User: The target is the oxygen-insensitive NAD(P)H nitroreductase from Capnocytophaga.

Target sequence: MNFLEIAQKRYAAKAYRNEKISEAKIKELAEILRLSPSSVNSQPWKFAIIGDEALKADLAAHSFFNEQKIKEASHLIVFFAYDDTAAFENHFKANQPQPVVDYYESVKAGDDEKAKAWFQKQVYLATGFFVAACGAEGIDATPMEGIDTAYYTEKLQVKGCKAVLAVAVGYHSEADGNHPSKTPKKRLPLEEVVEIR

Starting minibinder: SSPEEDAKTEALLAKIRVYIIGAQRYVAFMLKKDPNDKVILQWGKDLDEKMKELEYLEKAFAAGADGVLEKAEKLEAELNQIEDNTVGV

Modelled complex:
């Protein structure tokens, strides 16, 4: 299946069947996350792949309307961005050439909040990359902002980082009312969002 | 309706109830941060209306009415559409 077909067929599943993604496939998804692109290869992120049912259920209980799909999904992927800029900078500046460090400093502009916002942009880029990769692998994926990120951050204890969003992954249920055969995908007209010059 | 269809209907109604309550909690959480968020305020109003529809379907199911499963499936689809129009990544 070419990627245009994947883009047409993948969707944000809202019901998952009781089928687990294989351990081999999970290891592939972990490598895909590691290989995510970022501005100046900054990689200001951490990822957690949650397959433990008790932990996943605990997180689901703090995910508002997303609770049921998280419980049903095979795994939950939690995306973290650095929130401790000094921790990020110590590693980043030690491992990058000066022109790259200078670019980062220009983005930060002396303001930690600007740096943190930029980190989260990289995390969203990784999220898009990951969701696309799931589609190419025949894995359903549902990105979710509707989670209690403070609870996730405290529960998972990823040093220097905070939870930004999560992605439920697995295989959609045949009963999923959000499937495109029942609820067609809706997008703005092509000419409203894309101009070819 | 068959016992299998009744069990499916009951499970779906329960799933919808849990969903609406969770969504109402999210609306409250977001309005605590920004009480004037018009998109989230509208979602809250839509959820209140869908809760009333759910309550009607729950009563109809308890009374043995036909067609509750189909109406519950429609309600679920409408909730999914509202969610997609309001939030998402």
């Amino acid at each position: 299946m070419n990627f245009l077909e994947i883009a047409q067929k993948r969707y944000a599943a809202k019901a998952y069947r009781n089928e687990k993604i294989s351990e081999a496939k999970i290891k592939e998804l972990a490598e895909i996350l590691r290989l995510s692109p970022s501005s100046v290869n900054s990689q200001p992120w951490k990822f957690a792949i949650i397959g433990d049912e008790a932990l996943k259920a605990d997180l689901a209980a703090h995910s508002f309307f997303n609770e049921q799909k998280i419980k049903e999904a095979s795994h939950l992927i939690v995306f973290f961005a650095y929130d401790d800029t000094a921790a990020f900078e110590n590693h980043f500046k030690a491992n990058q050439p000066q022109p790259v460090v200078d670019y980062y400093e220009s983005v930060k502009a002396g303001d930690d909040e600007k740096a943190k916002a930029w980190f989260q942009k990289q995390v969203y880029l990784a999220t898009g990359f990951f969701v696309a990769a799931c589609g190419a692998e025949g894995i359903d994926a549902t990105p979710m902002e509707g989670i209690d990120t403070a609870y996730y951050t405290e529960k998972l204890q990823v040093k220097g980082c905070k939870a930004v969003l999560a992605v439920a992954v697995g295989y959609h249920s045949e009963a999923d009312g959000n499937h495109p055969s029942k609820t067609p995908k809706k997008r703005l007209p092509l000419e409203e969002v894309v101009e070819i010059r | 309706s068959s016992p299998e269809e009744d069990a499916k209907t009951e499970a779906l109604l329960a799933k919808i109830r849990v969903y609406i309550i969770g969504a109402q909690r999210y609306v409250a959480f977001m309005l605590k941060k920004d009480p004037n968020d018009k998109v989230i305020l509208q979602w809250g109003k839509d959820l209140d209306e869908k809760m009333k529809e759910l309550e009607y379907l729950e009563k109809a199911f308890a009374a043995g009415a036909d067609g509750v499963l189909e109406k519950a499936e429609k309600l679920e689809a409408e909730l999914n559409q509202i969610e997609d129009n309001t939030v998402g990544v």

Advisor: Every structure and binding outcome here is computed rather than measured.

User: The first trial gives the binder arginine in place of Lys15 and glutamine in place of Glu76. Lys15 grazes target Gln68; Glu76 has no lasting contact. Is this worth synthesizing for tighter binding?

Advisor: Likely yes. Predicted binding is far better, and this becomes the reference, the design to build on. Arg15 forms a salt bridge with target Glu72, hydrogen-bonds to the target's Lys14 backbone and rests against its Ala15. Gln76 only skims the target, so arginine probably contributes more, though neither substitution is tested alone.

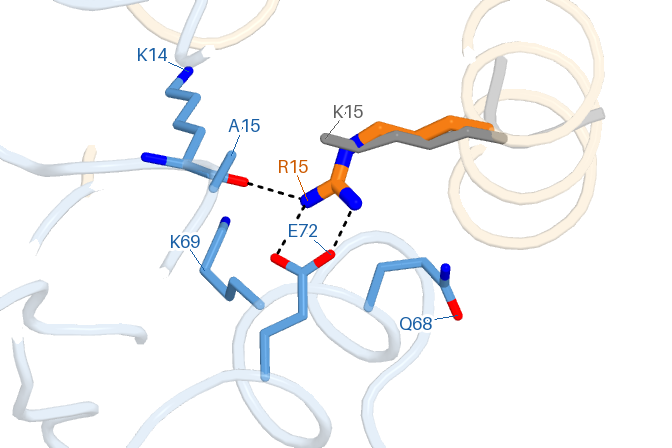
Arginine in place of Lys15 near target Lys14, Ala15 and Glu72, with the old side chain gray, the new orange and target residues blue. The close-ups each come from a single predicted structure, whose polar contacts are dashed; a bond that most other predictions lack is treated as absent in the text.

User: Next come leucine in place of Tyr26, tryptophan in place of Asp84 and methionine in place of Val89. On the target, Tyr26 touches Phe64, Phe65 and Gly146, Asp84 pairs with Lys14, and Val89 meets Ala12, Thr142 and Pro143. Good idea or bad?

Advisor: Bad idea; predicted binding drops sharply. Leu26 misses target Gly146, Trp84 gives up the salt bridge, and Met89 keeps only target Pro143. Any of these losses could contribute.

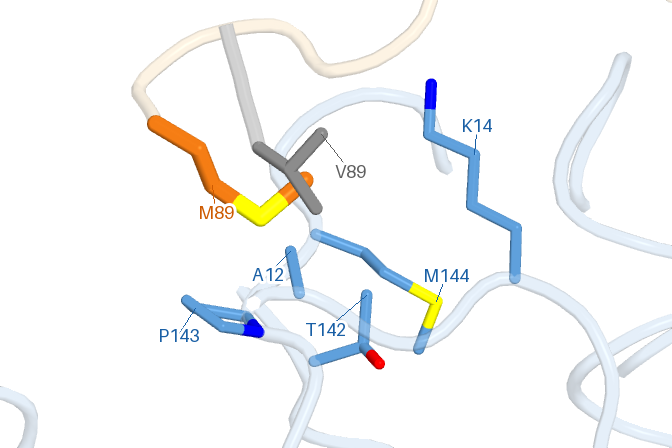
Methionine in place of Val89, near target Ala12, Thr142 and Pro143.

User: Do aspartate in place of Val18, arginine in place of Gln76 and tryptophan in place of Val89 help or hurt? Val18 touches target Gln68, Gln76 grazes target Ala175 and Gly177, and Val89 sits against target Pro143.

Advisor: They help in the prediction, giving a new reference. Trp89 lies against target Tyr124, Pro143, Glu145 and Leu165, while Asp18 and Arg76 make little or no contact. The broad indole ring plausibly covers surface that valine cannot reach. Binder Glu83 also pairs with target Lys69.

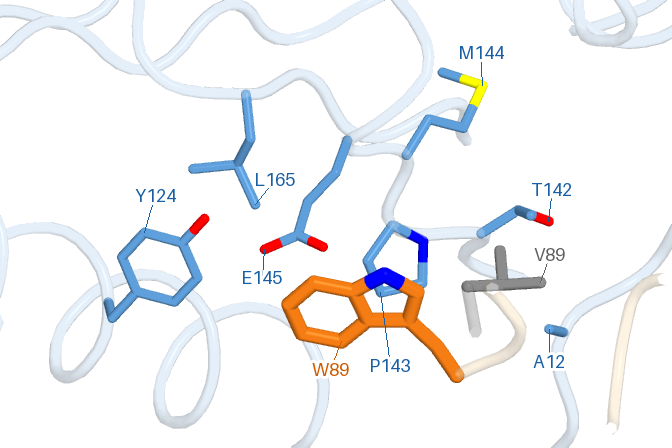
Tryptophan in place of Val89, near target Tyr124, Pro143, Glu145 and Leu165.

User: Up, down or flat for glutamate in place of Arg15 and glycine in place of Arg25? Arg15 now contacts target Gln68 and Glu72; Arg25 brushes target Phe64.

Advisor: Down, as modelled. Glu15 loses those contacts and may be repelled by target Glu72. Glycine could also loosen the binder's first helix.

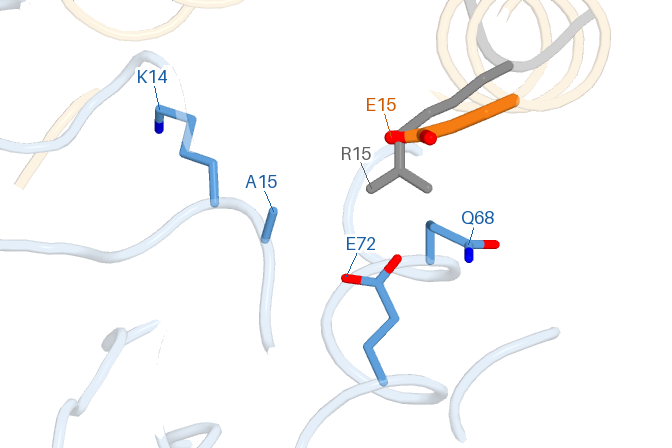
Glutamate in place of Arg15, near target Gln68 and Glu72.

User: Which way does binding move with phenylalanine in place of Asn80 and valine in place of Trp89? Asn80 touches target Lys14; Trp89 covers the target patch around Pro143.

Advisor: Steeply downward, by prediction. Phe80 still touches target Lys14, but Val89 retains only target Pro143, making the lost ring the likelier cause.

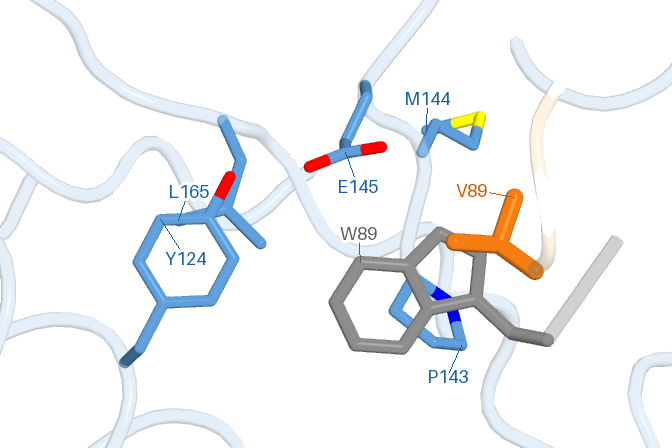
Valine in place of Trp89, near target Tyr124, Pro143 and Leu165.

User: I'm considering ordering isoleucine in place of Asp18, which lacks a steady contact, with valine in place of Trp89 on that same patch. Better or worse than the reference?

Advisor: Worse; predicted binding drops. Ile18 reaches target Gln68, and Val89 meets target Pro143, Met144 and Glu145. That apparently fails to compensate for losing target Tyr124 and Leu165.

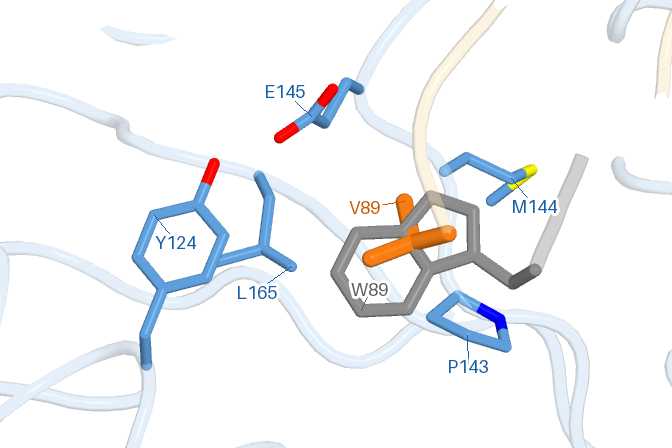
Valine in place of Trp89, near target Pro143, Met144 and Glu145.

User: Is lysine in place of Arg15 with valine in place of Trp89 worth synthesizing? The old residues hold the target's Glu72 and its Pro143 patch, respectively.

Advisor: No, it is expected to bind far worse. Lys15 touches target Gln68 but makes no salt bridge, and Val89 meets only target Ala12. Both anchors seem weakened.

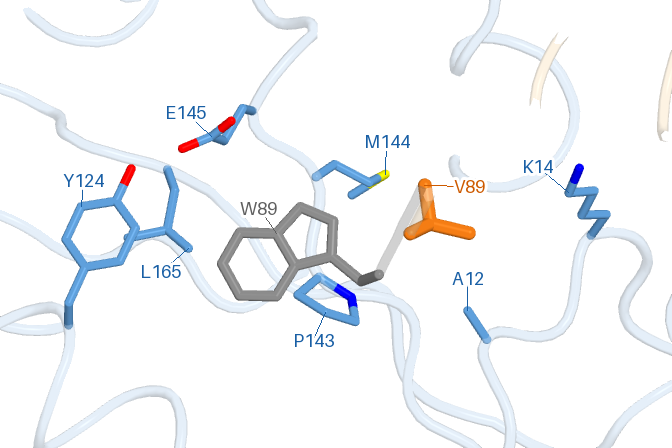
Valine in place of Trp89, near target Ala12, Tyr124 and Pro143.

User: Good idea or bad: tryptophan in place of Tyr26, which touches target Phe64, Phe65 and Gly146, and tyrosine in place of Trp89, on the Pro143 patch?

Advisor: Bad idea; computed binding falls a long way. Trp26 keeps the same partners. Tyr89 hydrogen-bonds to target Glu145 but misses target Tyr124 and Leu165, suggesting that ring size matters there, though Trp26 may also fit less well.

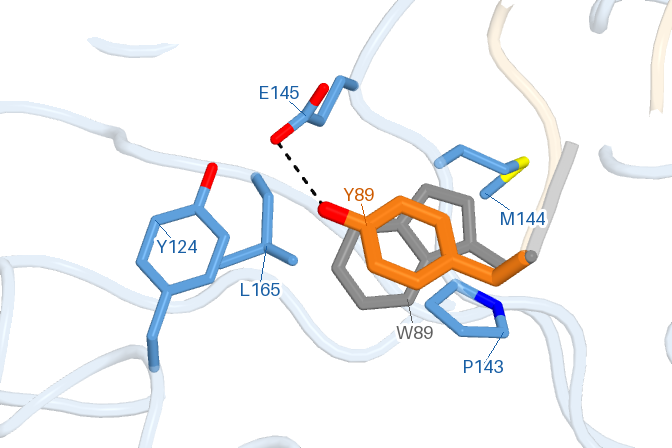
Tyrosine in place of Trp89, near target Tyr124, Glu145 and Leu165.

User: Do alanine in place of Tyr26 and tyrosine in place of Phe29 help or hurt? Both original rings lean on target Phe64.

Advisor: They hurt predicted binding badly. The binder has no reliable placement, so its contacts cannot be read. Removing the Tyr26 ring plausibly costs hydrophobic packing, but the added hydroxyl on Tyr29 could matter too.

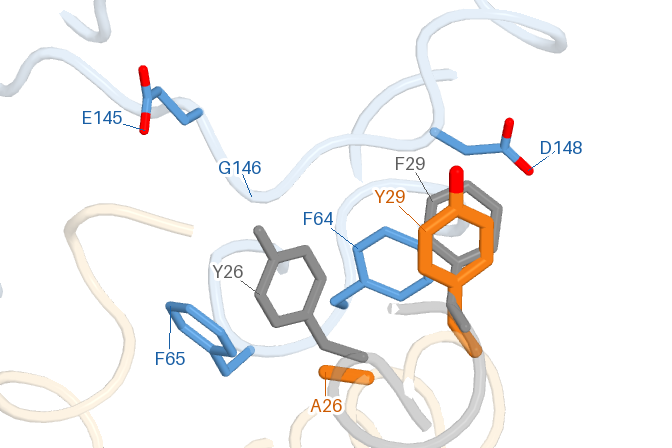
Alanine in place of Tyr26 and tyrosine in place of Phe29, near target Phe64, Phe65 and Gly146.

User: Up, down or flat for alanine in place of Pro35, a loop residue without steady target contact, and valine in place of Trp89, on the Pro143 patch?

Advisor: Far down, as predicted. Ala35 makes no lasting contact either, and Val89 keeps only target Pro143. This trial points most directly to tryptophan's value, although losing proline could alter the loop.

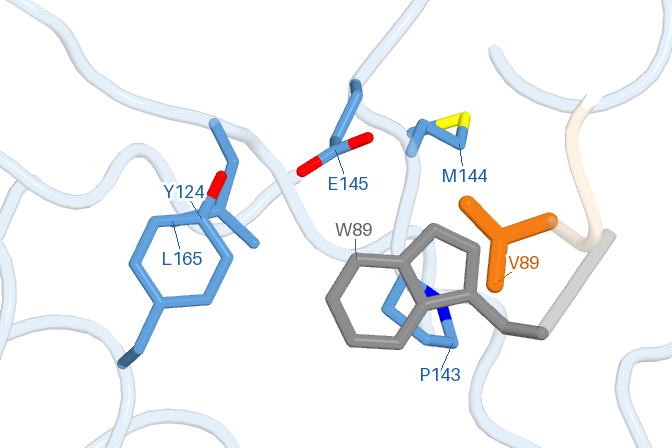
Valine in place of Trp89, beside target Tyr124, Pro143 and Glu145.

User: Which way does binding move with lysine in place of Arg15, phenylalanine in place of Asn80 and valine in place of Trp89? The originals contact target Glu72, Lys14 and the Pro143 patch, respectively.

Advisor: Sharply downward in the prediction, with no trustworthy binding arrangement. Disturbing several sites together may leave too little to position the binder.

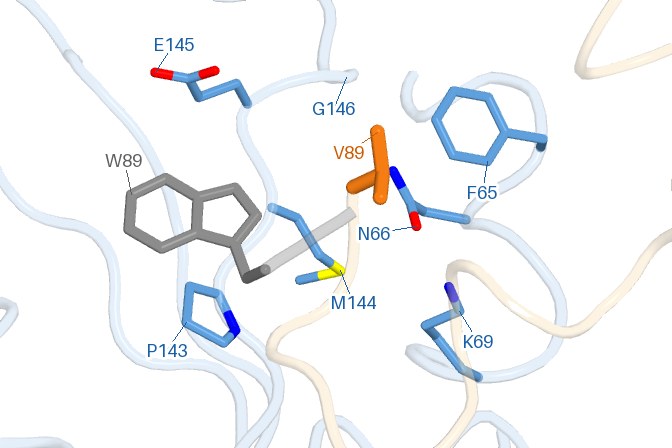
Valine in place of Trp89, with the variant overlaid on the reference's pose, near target Phe65, Pro143 and Glu145.

User: Should I order lysine in place of Arg15 with isoleucine in place of Trp43? Arg15 pairs with target Glu72, and Trp43 rests on target Phe65.

Advisor: No, predicted binding is far worse. Lys15 keeps the salt bridge here, but Ile43 loses hold of the target, and binder Trp89 trades target Leu165 for Thr127. Lost aromatic packing from the second helix is the likelier explanation.

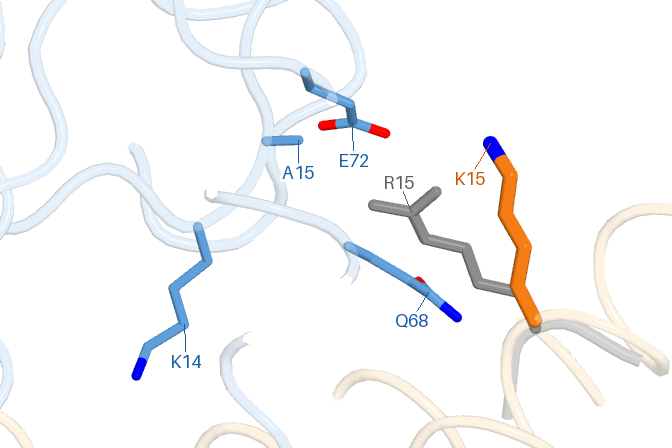
Lysine in place of Arg15, near target Gln68 and Glu72.

User: Is it worth synthesizing lysine in place of Arg15, tyrosine in place of Asn80 and valine in place of Trp89? Again, the originals contact target Glu72, Lys14 and the Pro143 patch.

Advisor: No, modelled binding is much weaker. Lys15 still pairs with target Glu72 and Tyr80 touches target Lys14, but the binder shifts and Val89 holds only target Pro143. The salt bridge seems insufficient without tryptophan's packing.

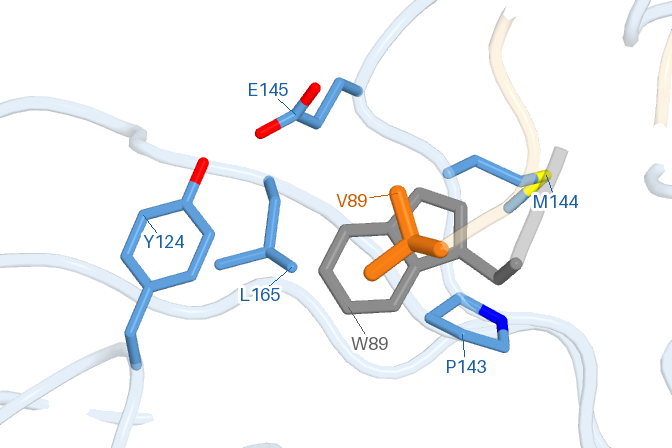
Valine in place of Trp89, beside target Pro143, Glu145 and Leu165.

User: Good idea or bad: glutamine in place of Arg76, which grazes target Ala175, and asparagine in place of Asp84, which forms a salt bridge with target Lys14?

Advisor: Good idea; predicted affinity rises, and this becomes the reference. Asn84 hydrogen-bonds to target Lys14 and Asn178, while Gln76 has no steady contact. Binder Arg15 and Asn80 also gain hydrogen bonds to target Lys14. This network may outweigh the lost salt bridge, though neither substitution is isolated.

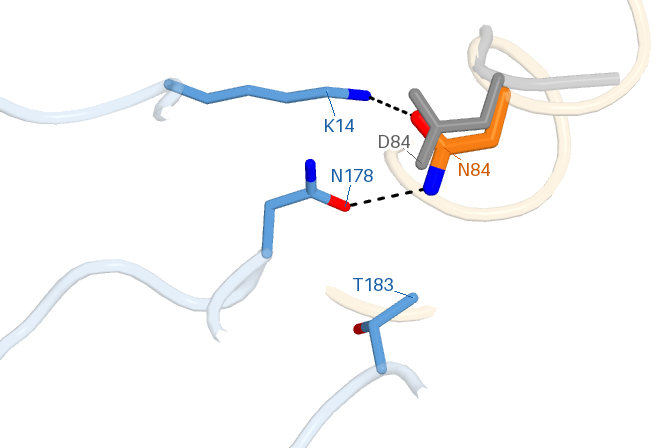
Asparagine in place of Asp84, near target Lys14, Asn178 and Thr183.

User: Do lysine in place of Gly22, isoleucine in place of Tyr26 and aspartate in place of Asn84 help or hurt? Gly22 skims target Phe64 and Phe65, Tyr26 presses against them, and Asn84 bonds to target Lys14 and Asn178.

Advisor: They hurt greatly in the prediction, leaving no dependable pose to explain why. Lysine might crowd the phenylalanines, while isoleucine lacks tyrosine's flat ring.

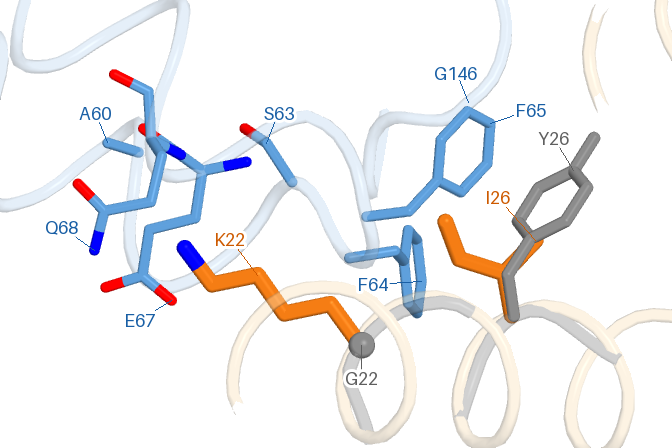
Isoleucine in place of Tyr26 and lysine in place of Gly22, overlaid on the reference's pose, near target Phe64, Phe65 and Gly146.

User: Up, down or flat for glutamate in place of Gly22, glutamate in place of Gln81 and alanine in place of Gly88? Gly22 skims those phenylalanines, Gln81 grazes target Thr183, and Gly88 has no lasting contact.

Advisor: Far down, as computed. Glu81 gains a salt bridge with target Lys186, and Ala88 stays unengaged. Glu22 touches target Phe64 but sits close to target Glu67, so repulsion may outweigh the gain.

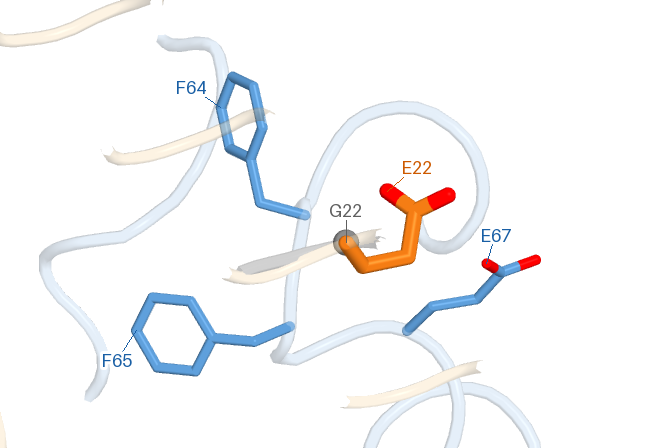
Glutamate in place of Gly22, near target Phe64, Phe65 and Glu67.

User: Which design is best overall?

Advisor: The current reference, predicted to bind far better than the start. It carries arginine in place of Lys15, aspartate in place of Val18, glutamine in place of Glu76, asparagine in place of Asp84 and tryptophan in place of Val89.

Final sequence: SSPEEDAKTEALLARIRDYIIGAQRYVAFMLKKDPNDKVILQWGKDLDEKMKELEYLEKAFAAGADGVLEKAEKLQAELNQIENNTVGW

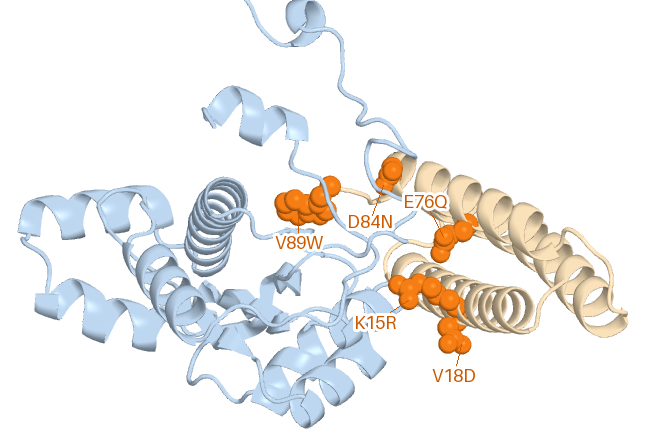
The final complex, with the target pale blue, the binder pale orange and side chains that differ from the start as orange spheres.

User: What does this target want from a binder?

Advisor: The predictions favor hydrophobic, largely aromatic cover for the target's loop residues Phe64 and Phe65, supplied by binder Tyr19, Ala23, Tyr26, Phe29, Trp43 and Val87. They also favor tryptophan at binder position 89, spanning target Tyr124, Pro143, Glu145 and Leu165. Polar contacts complete the interface: binder Arg15 with target Glu72, binder Glu83 with target Lys14 and Lys69, and binder Asn80 and Asn84 with target Lys14, the latter also reaching target Asn178.

The predictions disfavor shrinking binder Trp89 or Trp43, replacing Tyr26, putting an acid at position 15, or adding a long charged side chain at 22. Because substitutions come in groups, each single-position preference remains an inference.